Biochemist: A methionine sits among aromatic and aliphatic side chains at this site on our target, a mammalian cytochrome b5 heme-binding domain-containing protein. The binder is a nanobody, numbered sequentially rather than by an antibody scheme.

Target sequence: MLHMGRAVELILDQEEDQPIYMAVKGVVFDVTSGKEFYGRGAPYNALTGKDSTRGVAKMSLDPADLTHDTTGLTAEELESLDDVFTKVYKAKYPIVGYTARRILNEDGSPNLDFKPEDQPHFDIKDEF

Starting nanobody: QVQLQESGGGLVQPGGSLRLSCAASGFTFSTKYMSWVRQAPGEGREWVSDIISGNGRTFYADSVKGRFTIARDNVKNTLYLLMDSLKSDDTAVYYCARIERFDTDRDEMVKHWGQGTQVTVSS

Co-folded model of the target and the binder:
């Protein structure tokens, strides 16, 4: 709990065989197994390679919504974000790290209030 | 109270054409991503096609690409599926669906289903 999660630099995935990453709520997920949605030419590819929290909350692929910024979102949109984060991303995709904005303060020091997300259904692969 | 009602199905010979319609009410149709999904007897639901809001980009399953066209009329709140070169493998109940969340299972990506419209392709 108290040890900092790994900061992961997001890279736009332009190659079919490369891992596909996206962040939601500052959590970086490996969405490679969902390439029918996130792969090159797939419907939701625009969400990848960045923190797309706002787009997920709004169900929006507009370029202005491809950002972490949740300013001005309605209560319904924020509830939808939490629902999708839990039921889709945490449920389907392993966490590979966290964005710098989630794990660091503005001065670059560790954010001591940071709490990692639980994903017990992926622990089996790491027990050995 | 979201409502989706499909129509336009029927019995058609191989190589034939049909136009399916889906009347939508109870929500702002123009801002929602919409989908066609089909289910053959004894099988799970199979994704057919999506159309997103905004620029209206369309996406198709490989099994229907080049033969089917999804379209929407945001004034009439109606989703269409234009089906050409029909094959017996296209026999199914066709459902229109509102996409509620990114990346849910195709069976679970929608909150509401209509009753569907039966398409039967047989000689």
């Amino acid at each position: 709990m108290l040890h900092m999660g790994r900061a992961v630099e997001l890279i736009l995935d332009q190659e079919e065989d490369q891992p596909i990453y996206m962040a939601v709520k500052g959590v970086v997920f490996d969405v490679t197994s969902g390439k029918e949605f996130y792969g090159r030419g797939a419907p939701y590819n625009a969400l990848t390679g960045k923190d797309s929290t706002r787009g997920v909350a709004k169900m929006s692929l507009d370029p202005a919504d491809l950002t972490h910024d949740t300013t001005g979102l309605t209560a319904e949109e924020l509830e939808s974000l939490d629902d999708v984060f839990t039921k889709v991303y945490k449920a389907k995709y392993p966490i590979v790290g966290y964005t710098a904005r989630r794990i660091l303060n503005e001065d670059g020091s560790p954010n001591l209030d940071f709490k990692p997300e639980d994903q017990p259904h992926f622990d089996i692969k790491d027990e050995f | 109270q979201v409502q989706l009602q499909e129509s336009g199905g029927g019995l058609v010979q191989p190589g034939g054409s049909l136009r399916l319609s889906c009347a939508a009410s109870g929500f702002t149709f123009s801002t929602k991503y919409m989908s066609w999904v089909r289910q053959a007897p004894g099988e799970g639901r199979e994704w057919v096609s999506d159309i997103i809001s905004g620029n209206g980009r369309t996406f198709y399953a490989d099994s229907v690409k080049g033969r089917f066209t999804i379209a929407r009329d945001n004034v009439k709140n109606t989703l269409y599926l234009l089906m050409d070169s029909l094959k017996s493998d296209d026999t199914a109940v066709y459902y229109c669906a509102r996409i509620e969340r990114f990346d849910t299972d195709r069976d679970e990506m929608v909150k509401h289903w209509g009753q569907g419209t039966q398409v039967t392709v047989s000689s």

How do they meet?

Structural biologist: Every structure and binding effect here is computed, and none is measured. The binder's CDR3 supplies most contacts: F102 nestles against target Y44, L47, V56, M59 and L61, while R101 and D103 form salt bridges with target D83 and K92, respectively.

Biochemist: What does F59I+F102N do to the nanobody?

Structural biologist: Predicted affinity decreases sharply. Originally, F59 in CDR2 rests on target P43 and F102 covers a hydrophobic patch, but the variant cannot be placed reliably. Small, polar asparagine probably suits that patch poorly, though either change could contribute.

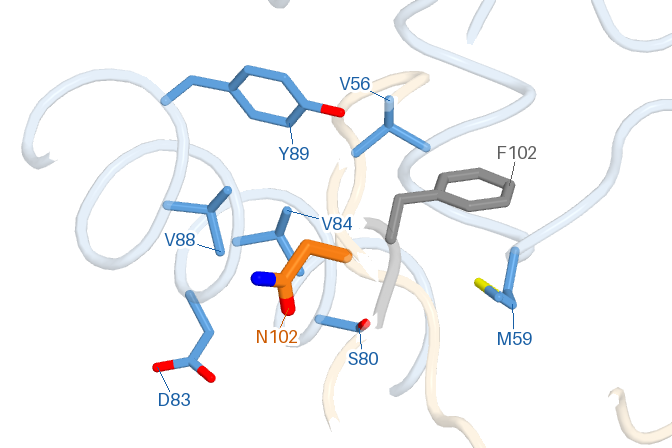
Binder F102N laid onto the starting pose, with the old side chain gray, the new one orange, and target residues including V56, M59 and Y89 blue. Throughout, dashed lines are the polar contacts of just the one model drawn; some don't hold up in repeat predictions, and the text doesn't count them.

Biochemist: How about I99V+M109R, both in CDR3?

Structural biologist: The modelled interaction gets stronger, making this the current lead. The smaller valine keeps the contact with target M59. Where M109 has no stable partner, arginine lies against target F37 and hydrogen-bonds to target Y44. Binder W47 also meets target P43. The arginine is a tempting explanation, but the two changes aren't separated.

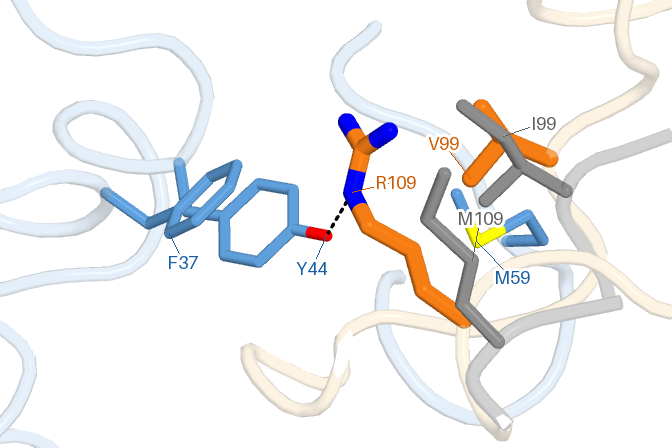
Binder I99V+M109R with target F37, Y44 and M59.

Biochemist: And F59Y on that background?

Structural biologist: It is predicted to be neutral, so F59 stays. Either ring sits against target A42 and P43, suggesting that the added hydroxyl contributes little.

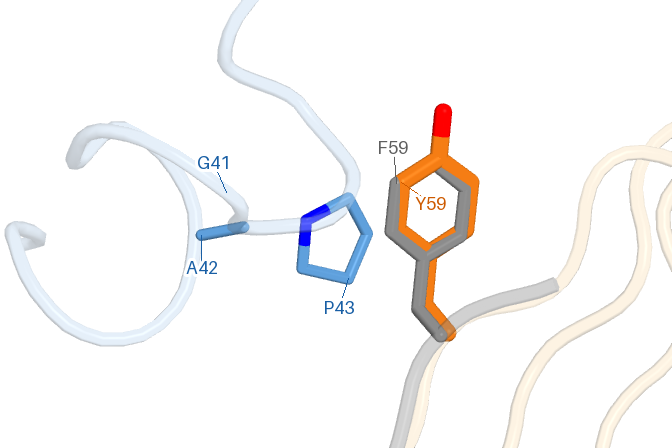
Binder F59Y beside target G41, A42 and P43.

Biochemist: What happens with F29L in CDR1?

Structural biologist: Predicted affinity increases greatly, and this becomes the current lead. Neither residue makes lasting contact with the target, and binder W47 and R109 actually lose their packing against target P43 and F37, respectively. The contacts don't explain the gain. A smaller side chain might let CDR1 settle differently, but that is conjecture.

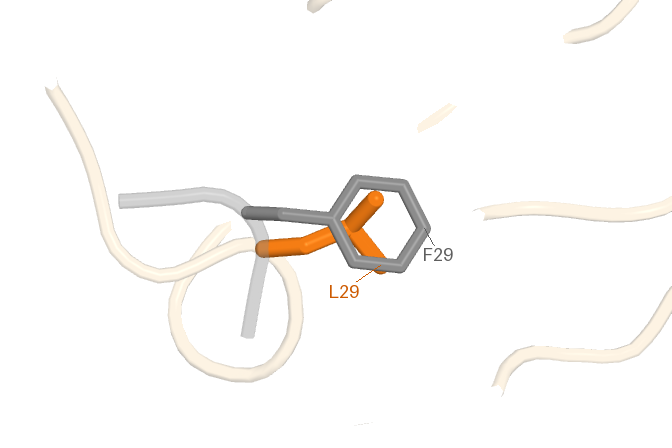
Binder F29L, with no target residue near enough to draw.

Biochemist: What if D103G removes a CDR3 side chain?

Structural biologist: That variant is expected to be a weaker binder. Glycine preserves the backbone hydrogen bond to target Y44 but gives up aspartate's contact with target V88 and salt bridge to target K92. Binder T104 and E108 pick up that lysine, apparently without making up the loss. Glycine may also loosen the loop.

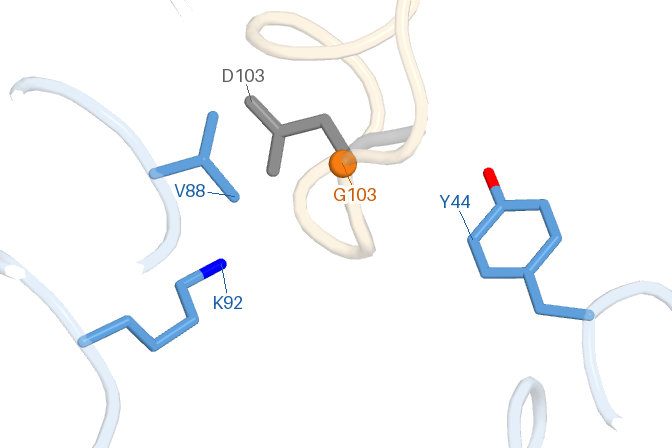
Binder D103G with target Y44, V88 and K92.

Biochemist: And shortening a nearby acid with E100D?

Structural biologist: The change is predicted to be beneficial and joins the current lead. Both acids only graze target M59, so direct contact offers little explanation. Elsewhere, binder R57 gains a hydrogen bond to the backbone of target G41, perhaps reflecting a small shift in how the nanobody sits.

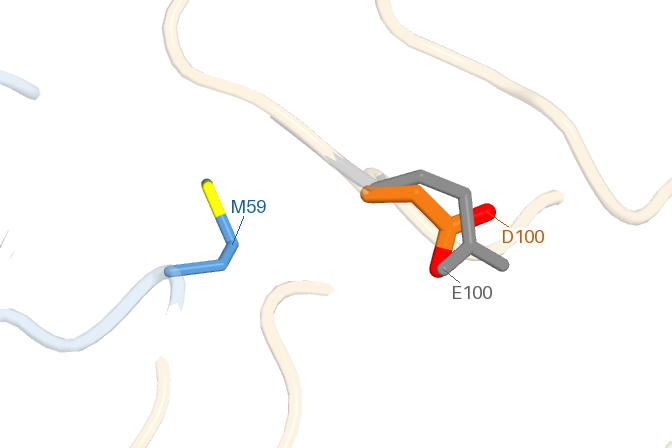
Binder E100D near target M59.

Biochemist: How does S53V+D105N compare?

Structural biologist: Predicted affinity is essentially unchanged, and neither change is kept. In CDR2, serine brushes target L61, whereas valine has no regular partner. In CDR3, aspartate and asparagine both just skim target K92. Binder F102 loses its contact with target S60, but the changed positions themselves look peripheral.

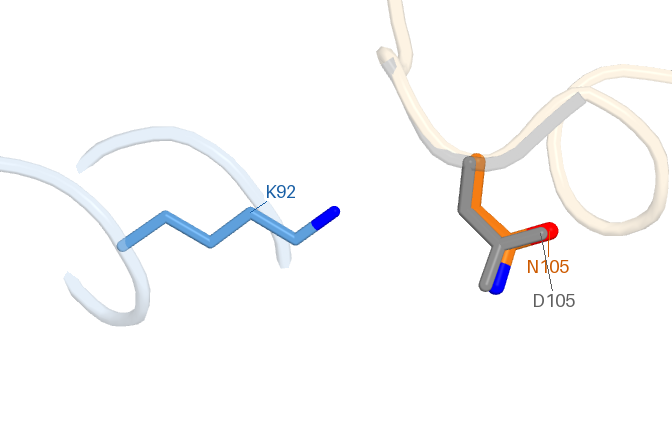
Binder D105N near target K92.

Biochemist: What about R57L in CDR2?

Structural biologist: The modelled interaction is about as strong as before. Arginine touches target G41 and hydrogen-bonds to its backbone, and leucine does neither. That bond seems to be worth little, possibly because water can satisfy the same groups.

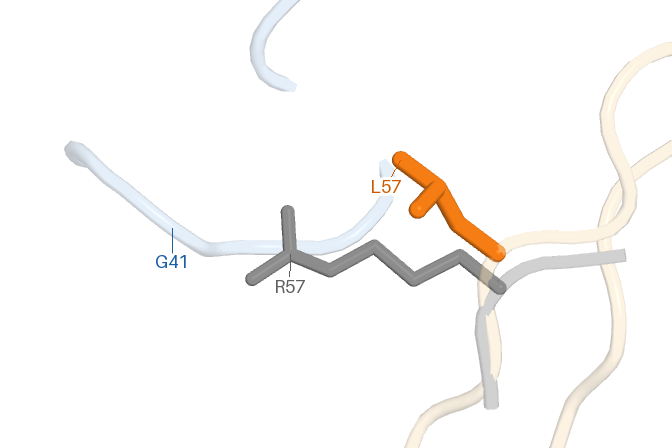
Binder R57L beside target G41.

Biochemist: And a small polar residue there, R57S?

Structural biologist: This too is predicted to be neutral, and the current lead retains arginine. Serine also lets go of target G41. With two such different replacements tolerated, the R57 hydrogen bond is unlikely to explain the benefit of E100D.

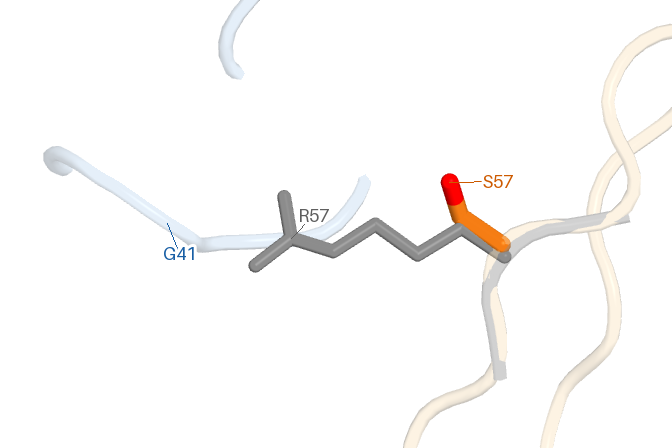
Binder R57S beside target G41.

Biochemist: What comes of D100E+F102I?

Structural biologist: It is far less likely to bind, by the model. Isoleucine still reaches target Y44, L47 and M59, but loses phenylalanine's contacts with V56, S60 and L61. Binder Y33 also parts from target P43 and L61, although binder W47 and T104 gain contacts. A branched side chain probably covers this patch less well than a flat ring. However, D100E, still only grazing target M59, reverses a favorable change and may share the blame.

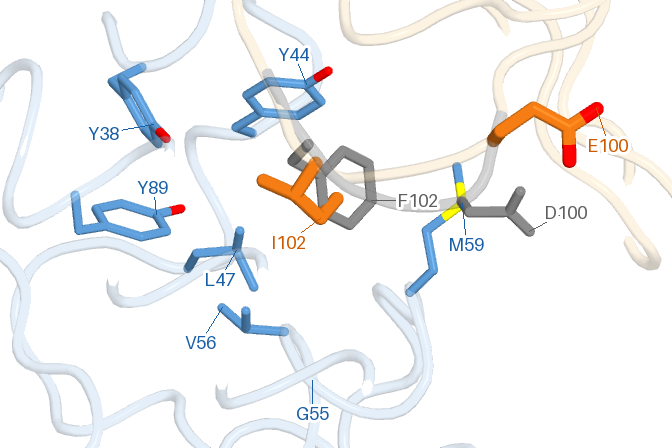
Binder D100E+F102I with target residues including Y44, L47, V56 and M59.

Biochemist: Suppose CDR3 carries T104E+R109F instead?

Structural biologist: The modelled interaction gets much weaker. Glutamate keeps threonine's contact with target F37 and adds a hydrogen bond to target Y93, but phenylalanine loses arginine's bond to target Y44 and finds no stable partner. Binder W47 gains contacts while Y33 and R57 lose some. The cost could come from removing the arginine or from crowding another acid between binder D103 and D105.

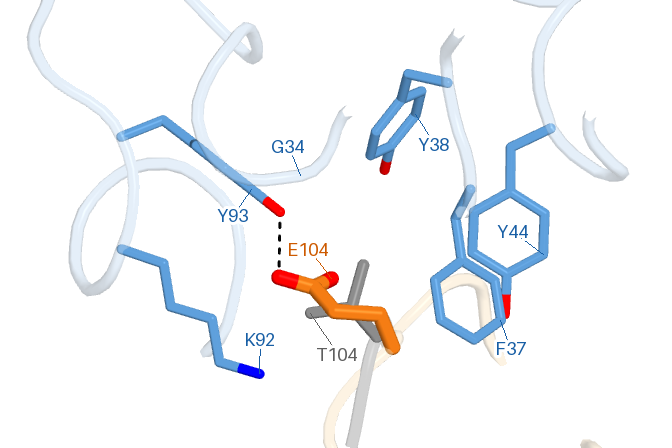
Binder T104E with target residues including F37, K92 and Y93.

Biochemist: Where does F102Y+R109G land?

Structural biologist: The pair is predicted to be strongly deleterious. Tyrosine retains most of phenylalanine's contacts and hydrogen-bonds to the backbone of target S60, while glycine forfeits arginine's bond to target Y44. Binder Y33 again loses target P43 and L61. Burying a hydroxyl may be costly, as may replacing arginine with a flexible glycine, and this variant can't distinguish the two.

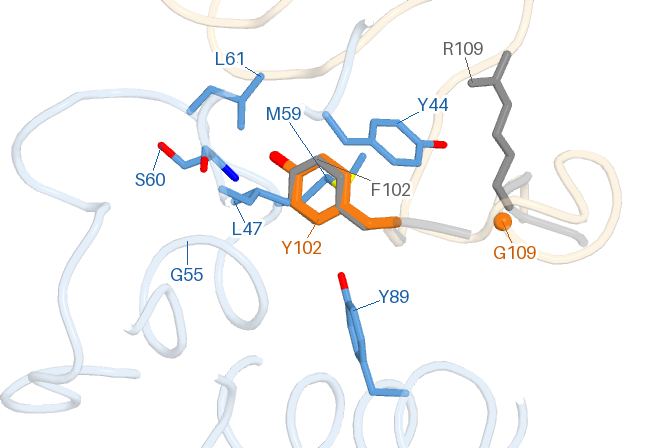
Binder F102Y+R109G with target residues including Y44, M59, S60 and L61.

Biochemist: Back in CDR2, what does I52F do?

Structural biologist: Predicted affinity decreases steeply. Both side chains lean on target L61, but with phenylalanine present, binder Y33 loses its own contact with that leucine. The bulky, rigid ring plausibly disturbs the packing that the two binder residues share.

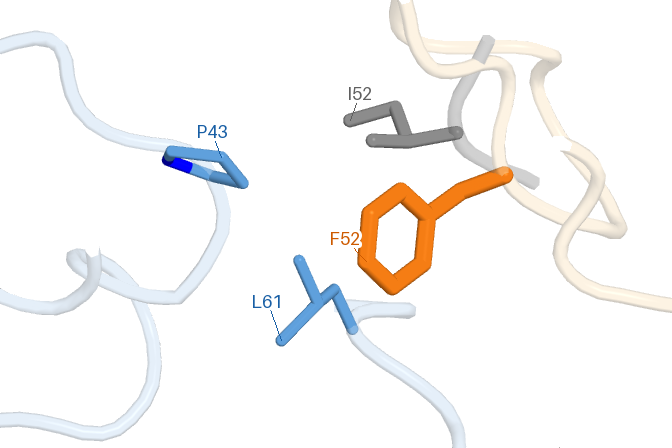
Binder I52F with target P43 and L61.

Biochemist: And I52M?

Structural biologist: It is about equally likely to bind, by the model, so isoleucine stays. Methionine trades the firm contact with target L61 for light touches on P43 and L61. Its flexible chain can presumably adapt to a space that a ring cannot.

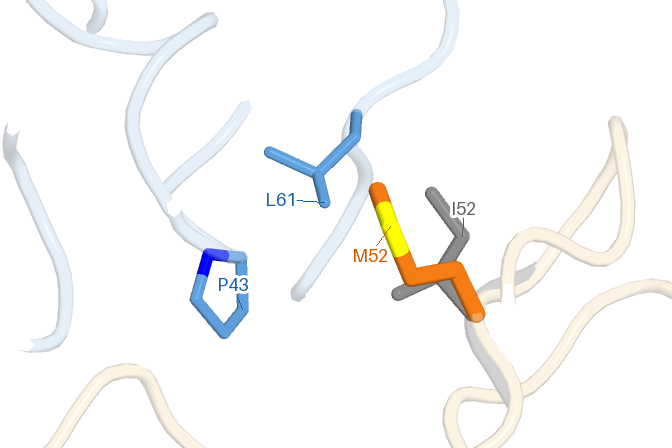
Binder I52M with target P43 and L61.

Biochemist: How does R57K+D103P fare?

Structural biologist: It is expected to be a far weaker binder. No dependable arrangement emerges, so the new contacts are unknown. Since position 57 tolerates leucine and serine, proline is the likelier cause. It lacks the charge that pairs D103 with target K92, and it restricts the backbone and removes its amide hydrogen, which could disrupt the bond to target Y44.

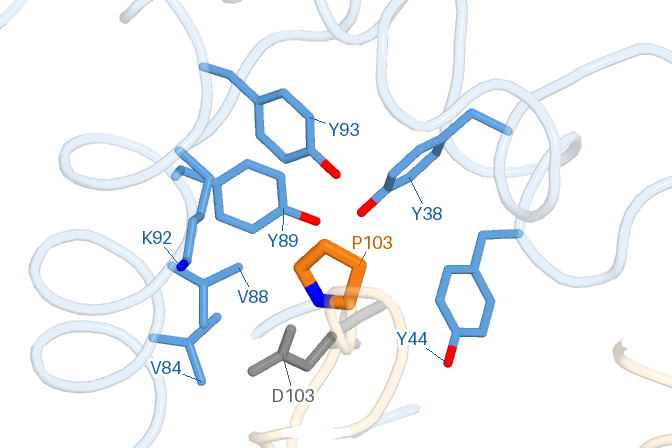
Binder D103P with target residues including Y44, V88 and K92.

Biochemist: What is the effect of I52N+V99I?

Structural biologist: The modelled interaction becomes markedly weaker. Position 52 still touches target L61 and position 99 still touches target M59, but binder Y33 loses target P43, and R57 loses its bond to target G41. Polar asparagine is probably a poor neighbor for leucine, and the larger isoleucine may shift the packing around the methionine. Their separate effects are unresolved.

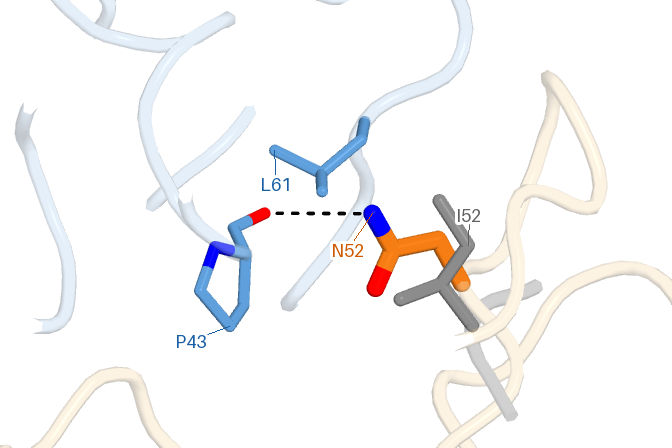
Binder I52N with target P43 and L61.

Biochemist: What about removing a CDR3 charge with R101L?

Structural biologist: Predicted affinity holds roughly level, and the change isn't adopted. Leucine loses the salt bridge to target D83 but, like arginine, lies against target V84. The nonpolar contact may be the useful part, since an exposed salt bridge often barely repays the cost of shedding water.

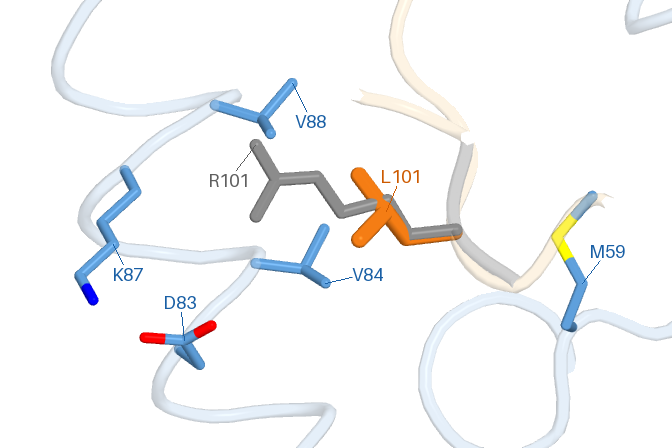
Binder R101L with target residues including D83, V84 and K87.

Biochemist: And F59Y, now on the current lead?

Structural biologist: Again it is predicted to be neutral. The ring keeps target A42 and P43, and tyrosine now hydrogen-bonds to the backbone of target G41 while binder R57 stops doing so. One dispensable bond appears to replace another.

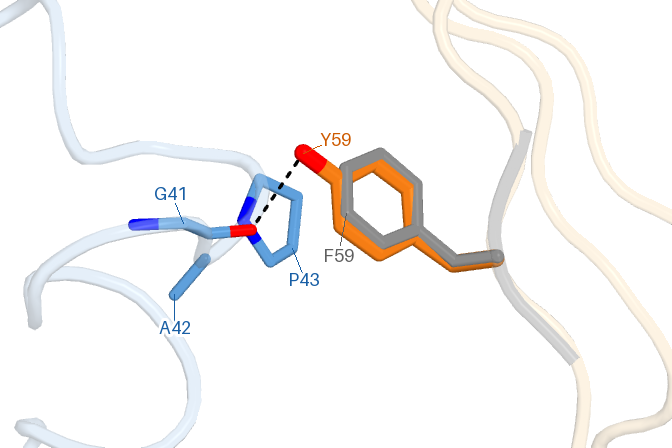
Binder F59Y with target G41, A42 and P43.

Biochemist: Which design ranks highest overall?

Structural biologist: The one carrying F29L+I99V+E100D+M109R. It is expected to be a much stronger binder than the start, and its interface is modelled with confidence.

Its sequence is: QVQLQESGGGLVQPGGSLRLSCAASGFTLSTKYMSWVRQAPGEGREWVSDIISGNGRTFYADSVKGRFTIARDNVKNTLYLLMDSLKSDDTAVYYCARVDRFDTDRDERVKHWGQGTQVTVSS

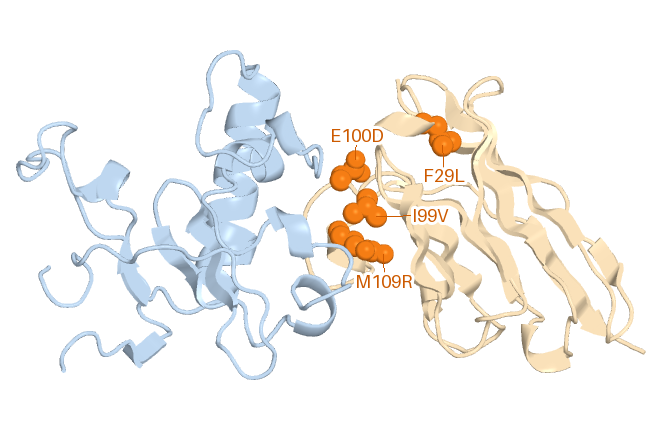
The whole final complex, with the target pale blue, the binder pale orange, and the side chains of F29L+I99V+E100D+M109R as orange spheres.

Biochemist: So what does this target want from a binder?

Structural biologist: The predictions favor hydrophobic cover around target Y44, M59 and L61. On the binder, that means phenylalanine at 102, supported by Y33, V99, and isoleucine or methionine at 52. Around that core they favor aspartate at 103, facing target K92, and probably arginine at 109, bonding to target Y44. The evidence for 99, 102 and 109 comes only from paired changes. Binder T104 and R106 also cover target F37, with R106 pairing with target E36. Leucine at 29 and aspartate at 100 are preferred despite little or no direct contact.

There is latitude at binder 57, either phenylalanine or tyrosine serves at 59, and 101 can do without its charge. The predictions argue against phenylalanine at 52 and glycine at 103 and, less directly, against asparagine at 52, proline at 103, and replacing F102 or R109. Several poorly ranked variants gain contacts while Y33 loses some, so an added hydrogen bond should be weighed against what happens to the central packing.